Researcher: The target is a glycosyltransferase subfamily 4-like N-terminal domain-containing protein from Chloroflexota.

Target sequence: MRIGLEVTAAVRQSGGIGRYVREMVHALADVDQTNQYSLFYASKYKAARGILDLPDNFHIRHLPLNDIWLARIWQRIRLPVPVEFITGAVDIYHSPDFTLPPTLQGVPTLLTVHDLSFLRDPESASPGLRGYLEIAVKRSVRLATHVLADSQSTKDDLIELYSTPQNKITVLYPGYHLISVLS

Starting minibinder: MKTKEEEIEEIVTALANKDFAKMLELLAEKLEALEDDDDDEAIDEFLEEVSEKRSKFAIDTDEEIYEIS

The two are predicted to dock like this:
């Protein structure tokens, strides 16, 4: 199986979601020599430090765009540039970080939602880019084939705030059972 | 040297031809230049004009791409 995965957070963030993505990639690398992984990160400069020393079934691609620009292109103005232009053909695509890019027709998608606390405290959000990202997160959850929540609290928020069907959501604590969901 | 309208037309033409590499190159160059001026409103206006001009092109450029909305 060919699996697409965005790893921008792993490259650009030292903690939080960056740590989650780095730990997930290395956990997958330890247990899965069968599937082919096409990873990409969006950054102005080449920097893959947090995702080095991966096995031969992992392929890393650098998109030389700032991740904020990529979010504007895909989420704000919604230009239909399919992620497969970057990853190549994939059988499943996983976004570990809130929003889905456009994909070619028929590709199943997994979306990880880490929290929805920004919906419960509107003053925690800065204006501008954040406003349309909140809309993009709700759209991405609706369109995803399946949603991963990293806590029961996040699953409960998805149901309460977005009316997401309960059977569309799996609670998957960071680093542990991702391979059973992808397989 | 190029006007804003000429820049937008190049980007939309590249998208209509499914030349995503050329489209992304043109976008990145323009957005980087606008970012250097630290003018988020100019960035947003430019992107909205690209989106609007794309919508006025032929729908036939979308037949193989699945939109997220």
């Amino acid at each position: 199986m060919r699996i697409g995965l965005e790893v921008t957070a792993a490259v650009r963030q030292s903690g939080g979601i960056g740590r989650y993505v780095r730990e997930m990639v290395h956990a997958l690398a330890d247990v899965d020599q069968t599937n082919q992984y096409s990873l990409f990160y969006a950054s102005k400069y080449k920097a893959a430090r947090g995702i080095l020393d991966l096995p031969d079934n992992f392929h890393i691609r650098h998109l030389p765009l700032n991740d904020i620009w990529l979010a504007r292109i895909w989420q704000r103005i919604r230009l239909p540039v399919p992620v497969e232009f970057i990853t190549g053909a994939v059988d499943i695509y996983h976004s570990p970080d809130f929003t889905l890019p456009p994909t070619l027709q028929g590709v199943p998608t997994l979306l990880t939602v880490h929290d929805l606390s920004f919906l419960r405290d509107p003053e925690s959000a800065s204006p501008g880019l954040r406003g349309y990202l909140e809309i993009a997160v709700k759209r991405s959850v609706r369109l995803a084939t399946h949603v991963l929540a990293d806590s029961q609290s996040t699953k409960d928020d998805l149901i309460e705030l977005y009316s997401t069907p309960q059977n569309k959501i799996t609670v998957l604590y960071p680093g542990y059972h991702l391979i059973s969901v992808l397989s | 040297m190029k006007t804003k309208e000429e820049e937008i037309e190049e980007i939309v033409t590249a998208l209509a031809n499914k030349d995503f590499a050329k489209m992304l190159e043109l976008l990145a160059e323009k957005l980087e230049a606008l970012e250097d001026d630290d003018d988020d409103e100019a960035i947003d206006e430019f992107l909205e004009e690209v989106s609007e001009k794309r919508s006025k092109f032929a729908i036939d450029t979308d037949e193989e791409i699945y939109e997220i909305s």

Modeller: All structures and effects on binding here are inferred from computer predictions, not measured.

Researcher: Do Leu47→Phe and Arg54→Phe, in the binder's third helix, weaken predicted binding?

Modeller: No, it is about unchanged. The starting design has no reliable placement on the target, and the added aromatic rings don't supply one. It remains the template, the best design so far.

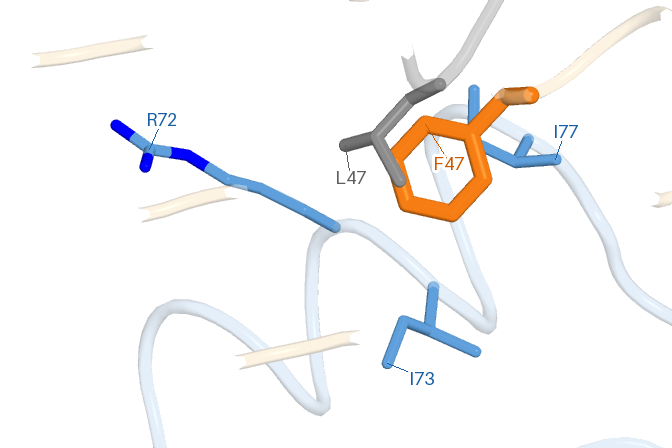
Binder Leu47→Phe near target Arg72, Ile73 and Ile77, with the old side chain gray, the new one orange and target residues blue. These views use one predicted model apiece and draw its polar contacts as dashes; only those that persist from model to model count as bonds in the text.

Researcher: Is Ile65→Phe, in the fourth helix, predicted to strengthen or weaken binding?

Modeller: Neither; it stays about the same. Even with the larger hydrophobic side chain, the binder's position is uncertain, so the template stands.

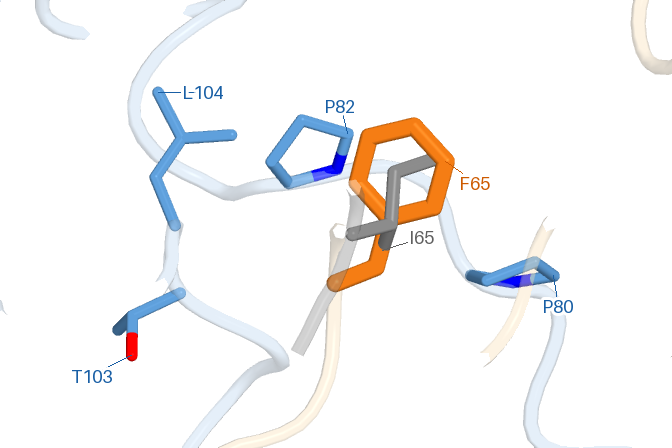
Binder Ile65→Phe near target Pro80, Pro82, Thr103 and Leu104.

Researcher: How does predicted binding shift, if at all, with Asp62→Trp in that same helix?

Modeller: Sharply upward, and the binder now has a defined pose. Trp62 packs against the target's Arg78, Pro80, Pro102, Arg139 and Leu143. Its side chain hydrogen-bonds to the backbone of target Trp74, and its backbone to that of Arg78. Unlike the small, charged aspartate, tryptophan offers a broad nonpolar face plus a ring NH, which probably anchors the binder. This becomes the template.

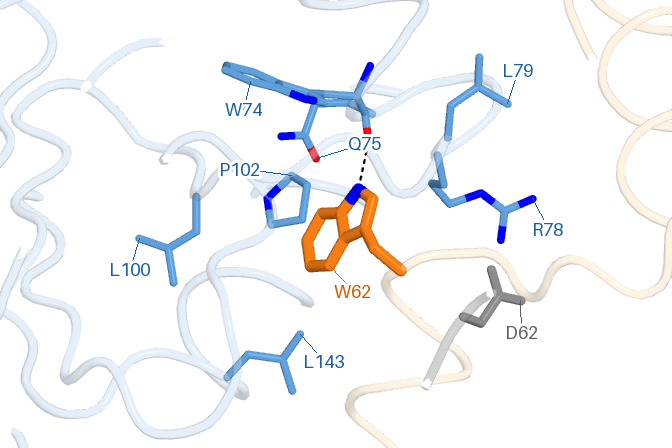
Binder Asp62→Trp among target Trp74, Arg78, Pro102 and Leu143.

Researcher: Do Thr61→Ser, in the loop before that helix, and Glu67→Lys, within it, make a weaker binder?

Modeller: Yes, much weaker in the prediction. Thr61 rested against target Arg78, whereas serine only grazes Pro80. Glu67 formed a salt bridge with target Arg142, whereas lysine just brushes Gln105. The binder's Trp62 also loses its hydrogen bonds. Removing a methyl group or reversing a charge beside arginine could each be responsible. Neither replacement is kept.

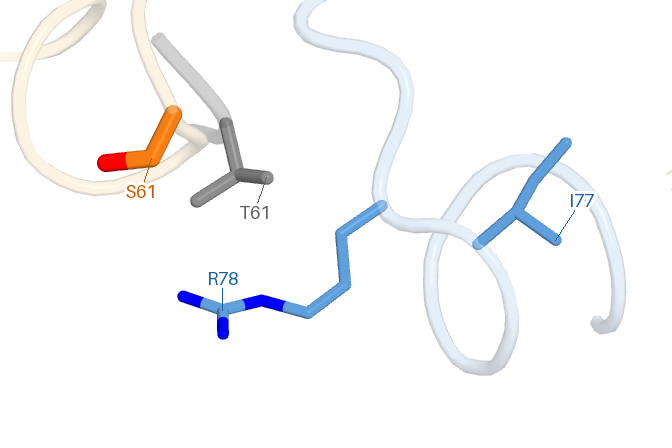
Binder Thr61→Ser beside target Ile77 and Arg78.

Researcher: Is Leu15→Val, in the first helix, expected to help or hurt binding?

Modeller: To hurt it badly, so leucine stays. Both side chains touch target Pro80. Elsewhere, binder Trp62 loses contact with target Arg139 while binder Leu47 gains one with Arg76. These small changes don't readily explain so large a drop.

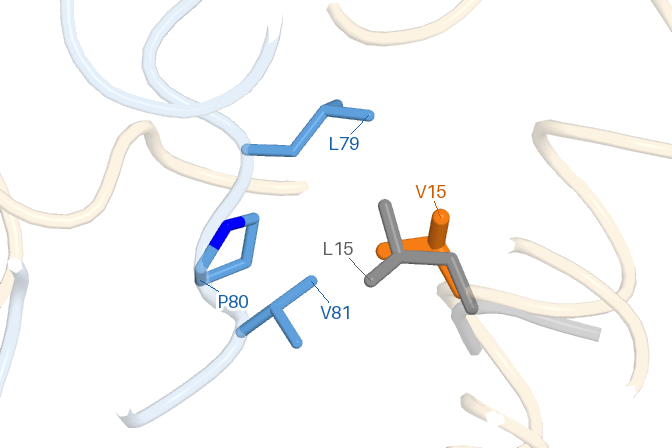
Binder Leu15→Val near target Leu79, Pro80 and Val81.

Researcher: Can you tell me how binding shifts with Trp62→Leu?

Modeller: It is predicted to fall steeply, and the binder no longer docks convincingly. Leucine is hydrophobic, but it lacks the wide ring and the NH that reached the backbone of target Trp74. Nonpolar character alone seems insufficient, and Trp62 stays.

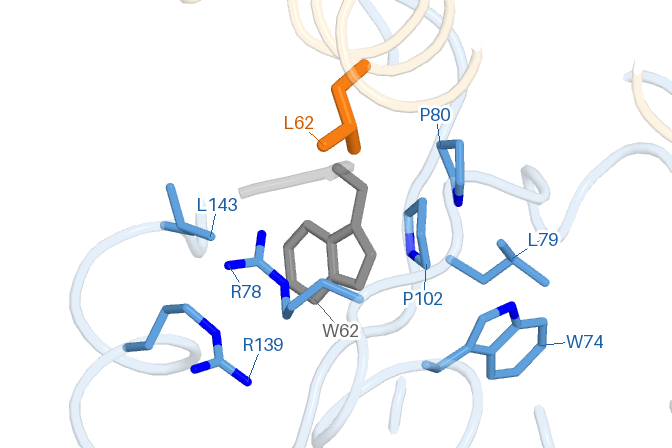
Binder Trp62→Leu among target Trp74, Arg78, Pro80, Pro102, Arg139 and Leu143.

Researcher: Do Leu31→Gln in the second helix and Asp44→Tyr in the third weaken binding?

Modeller: Yes, predicted binding is weaker. Gln31 keeps leucine's contact with target Trp69, adds Leu65 and hydrogen-bonds to Asn66. Tyr44, however, merely lies against target Arg76, where aspartate made a salt bridge, and binder Trp62 loses its backbone bond to Arg78. The new contacts apparently don't repay the losses, though I can't separate the two replacements. Both are dropped.

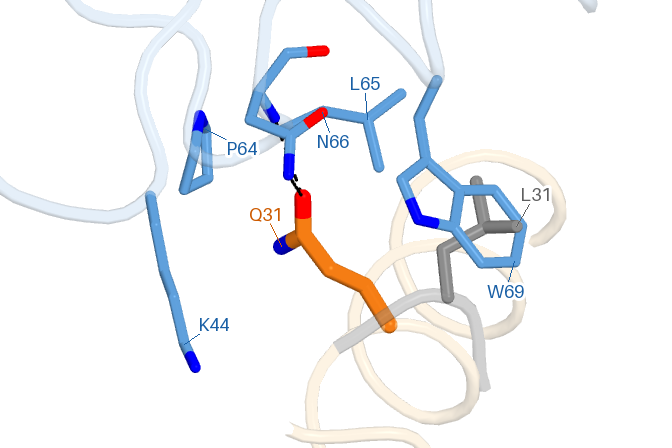
Binder Leu31→Gln near target Leu65, Asn66 and Trp69.

Researcher: Is Leu15→Ile predicted to strengthen or weaken binding?

Modeller: To weaken it greatly. Where leucine sat against target Pro80, isoleucine leaves the whole placement uncertain. It matches leucine in size but, like valine, branches right next to the backbone, which may suit this helix or its packing poorly. The template keeps Leu15.

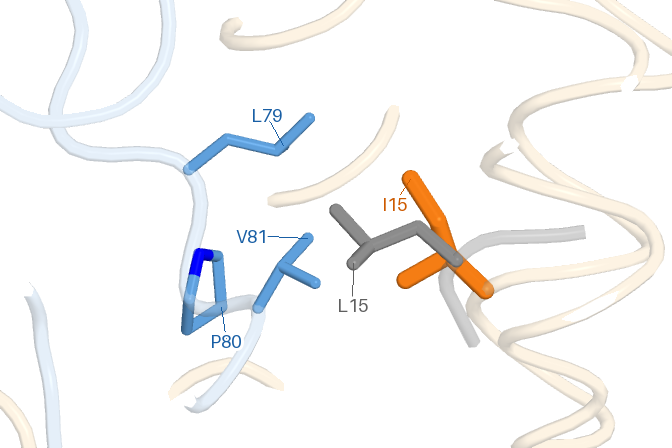
Binder Leu15→Ile near target Leu79, Pro80 and Val81.

Researcher: What happens to binding with Glu35→Asp, in the second helix, together with Trp62→Ala?

Modeller: It shifts far downward in the prediction. Asp35 still touches target Trp69, as glutamate did, but Ala62 makes no lasting contact. The binder moves, and its Glu63 loses a salt bridge to target Arg78. Given the leucine result, losing tryptophan is the likely cause, although Asp35 may contribute. The template is unchanged.

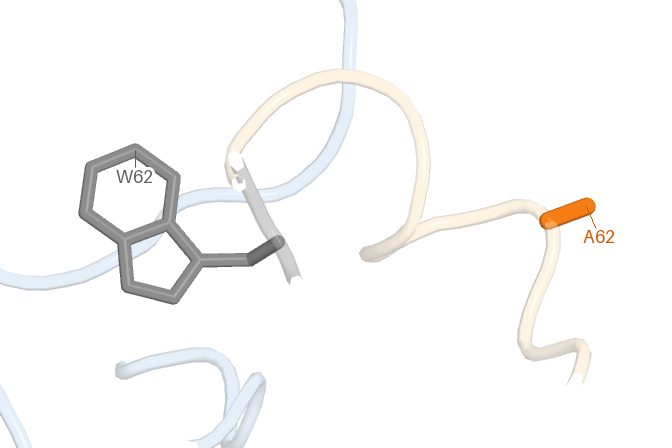
Binder Trp62→Ala, with no target residue near enough to be drawn.

Researcher: Does Glu63→Arg, in the fourth helix, make a weaker binder?

Modeller: Yes, it is predicted to be far weaker, with no dependable pose. Glu63 forms salt bridges with the target's Arg78, Arg139 and Arg142. Arginine removes those and presumably brings repulsion into this positive cluster, so glutamate stays.

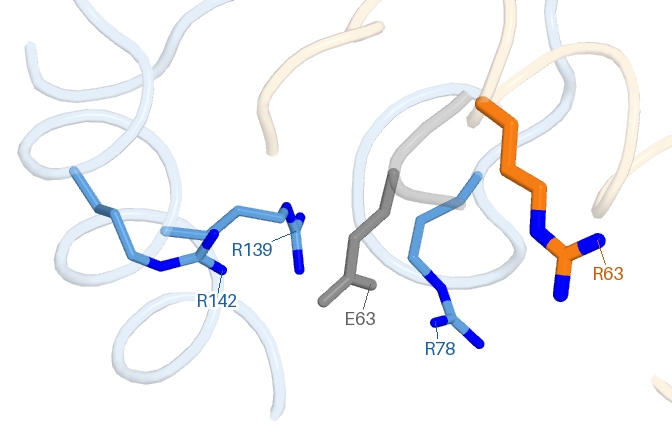
Binder Glu63→Arg with target Arg78, Arg139 and Arg142.

Researcher: Is Val50→Ile, in the third helix, predicted to strengthen or weaken binding?

Modeller: To strengthen it. Valine touched target Ile77, and isoleucine reaches Leu79 as well, while binder Leu47 gains contact with target Arg76. The extra carbon probably fills out this hydrophobic patch. Ile50 joins the template.

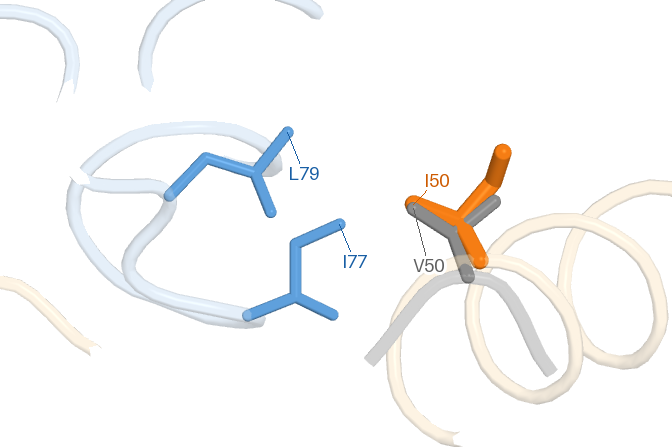
Binder Val50→Ile beside target Ile77 and Leu79.

Researcher: How does binding shift, if at all, with Glu63→Tyr?

Modeller: Far downward, by the prediction. Tyrosine gives up the salt bridges to the target's arginines and lies against Pro80 and Pro102 instead. The binder repositions, and its Trp62 loses its hydrogen bonds. Since a neutral residue also does badly, the negative charge itself appears to matter. Glu63 is retained.

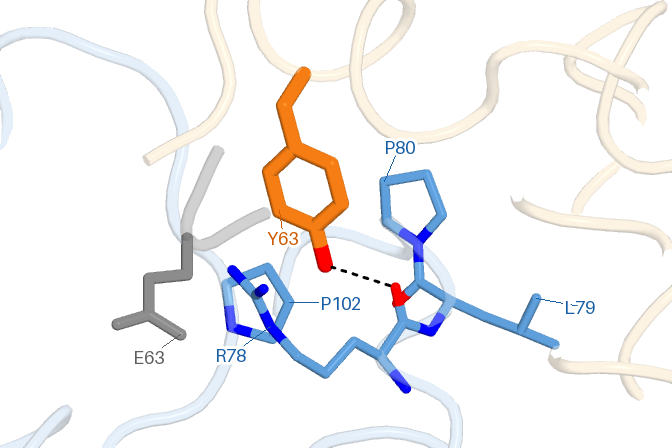
Binder Glu63→Tyr near target Arg78, Leu79, Pro80 and Pro102.

Researcher: Does Tyr66→Lys, also in the fourth helix, weaken binding?

Modeller: Yes, the predicted loss is large. Tyrosine packed against target Leu143 and hydrogen-bonded to Thr103. Lysine bonds to the backbones of both, but the pose shifts, parting binder Thr61 from target Arg78 and breaking Trp62's hydrogen bonds. The ring may help hold this helix in place, and it stays.

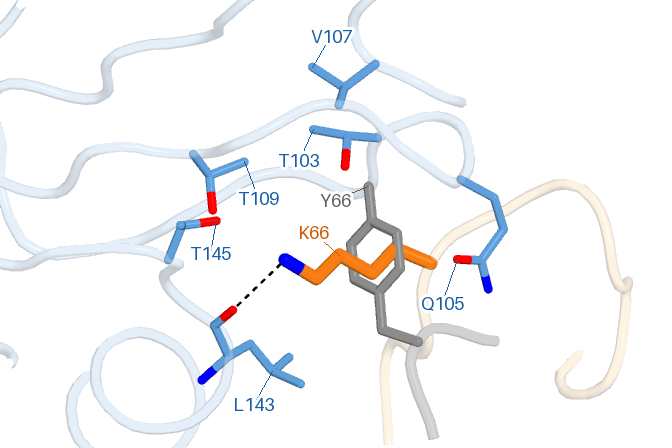
Binder Tyr66→Lys near target Thr103, Gln105 and Leu143.

Researcher: Are Leu31→Ile and the loop replacement Asp60→Leu expected to strengthen or weaken binding?

Modeller: They are expected to strengthen it, and both enter the template. Ile31 rests on target Trp69 just as leucine did, and Leu60, like the aspartate, only skims target Pro80. The contacts don't explain the gain or show which replacement provides it.

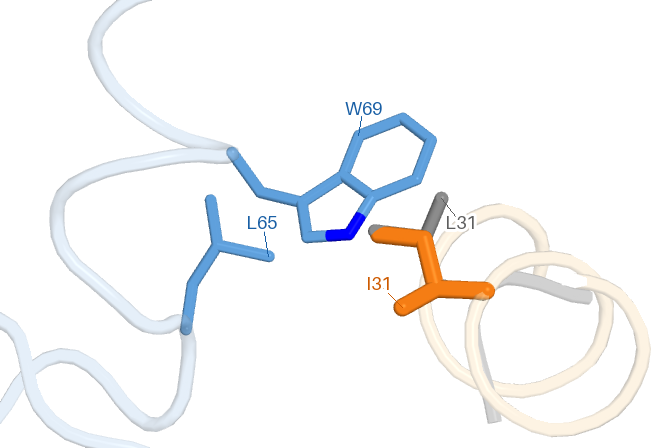
Binder Leu31→Ile beside target Leu65 and Trp69.

Researcher: Can you tell me how binding shifts with Phe20→Tyr, in the second helix?

Modeller: The prediction shows no real shift. Either ring lies against the target's Val81, Pro82 and Phe85, so the added hydroxyl seems to contribute little. The template keeps Phe20.

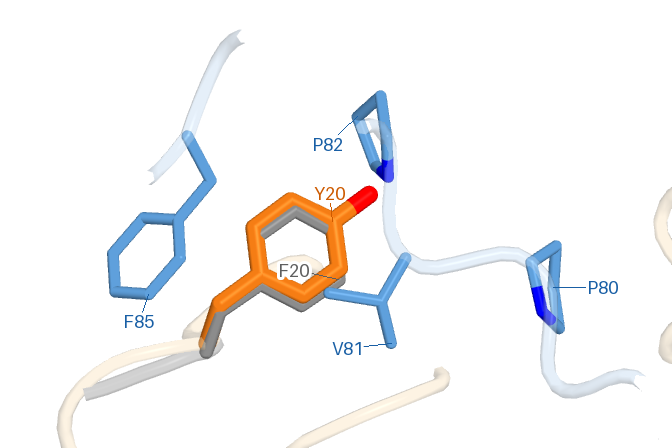
Binder Phe20→Tyr near target Val81, Pro82 and Phe85.

Researcher: Which design is best overall?

Modeller: The one carrying Leu31→Ile, Val50→Ile, Asp60→Leu and Asp62→Trp. It is predicted to bind far better than the starting design, through a confidently modelled interface.

Final sequence: MKTKEEEIEEIVTALANKDFAKMLELLAEKIEALEDDDDDEAIDEFLEEISEKRSKFAILTWEEIYEIS

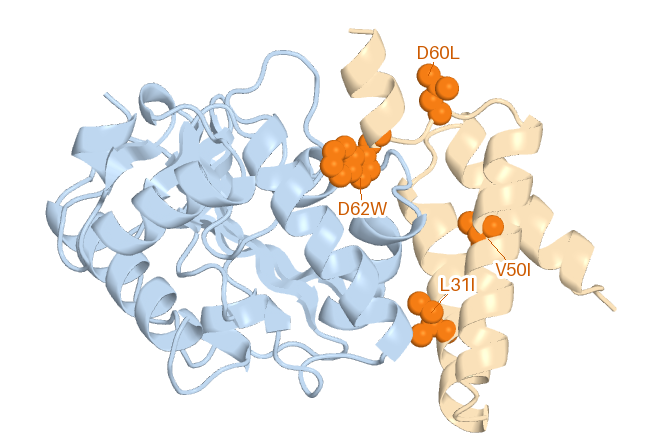
The whole final complex, target pale blue and binder pale orange, with side chains that differ from the start as orange spheres.

Researcher: What does this target want from a binder?

Modeller: The predictions favor tryptophan at binder position 62, packing among the target's prolines and arginines and hydrogen-bonding to its backbone, with glutamate at 63 facing Arg78, Arg139 and Arg142. Around these, they favor hydrophobic coverage: binder Leu15 on target Pro80, Ile50 on Ile77 and Leu79, Tyr66 on Leu143, and either phenylalanine or tyrosine at 20 against Val81, Pro82 and Phe85. Support for binder Ile31, Asp44, Leu60, Thr61 and Glu67 is less direct, since it comes from paired replacements.

They argue against smaller side chains at binder position 62, losing the negative charge at 63, lysine at 66, and valine or isoleucine at 15. New contacts elsewhere are also a poor trade in these predictions when they cost Trp62 its hydrogen bonds.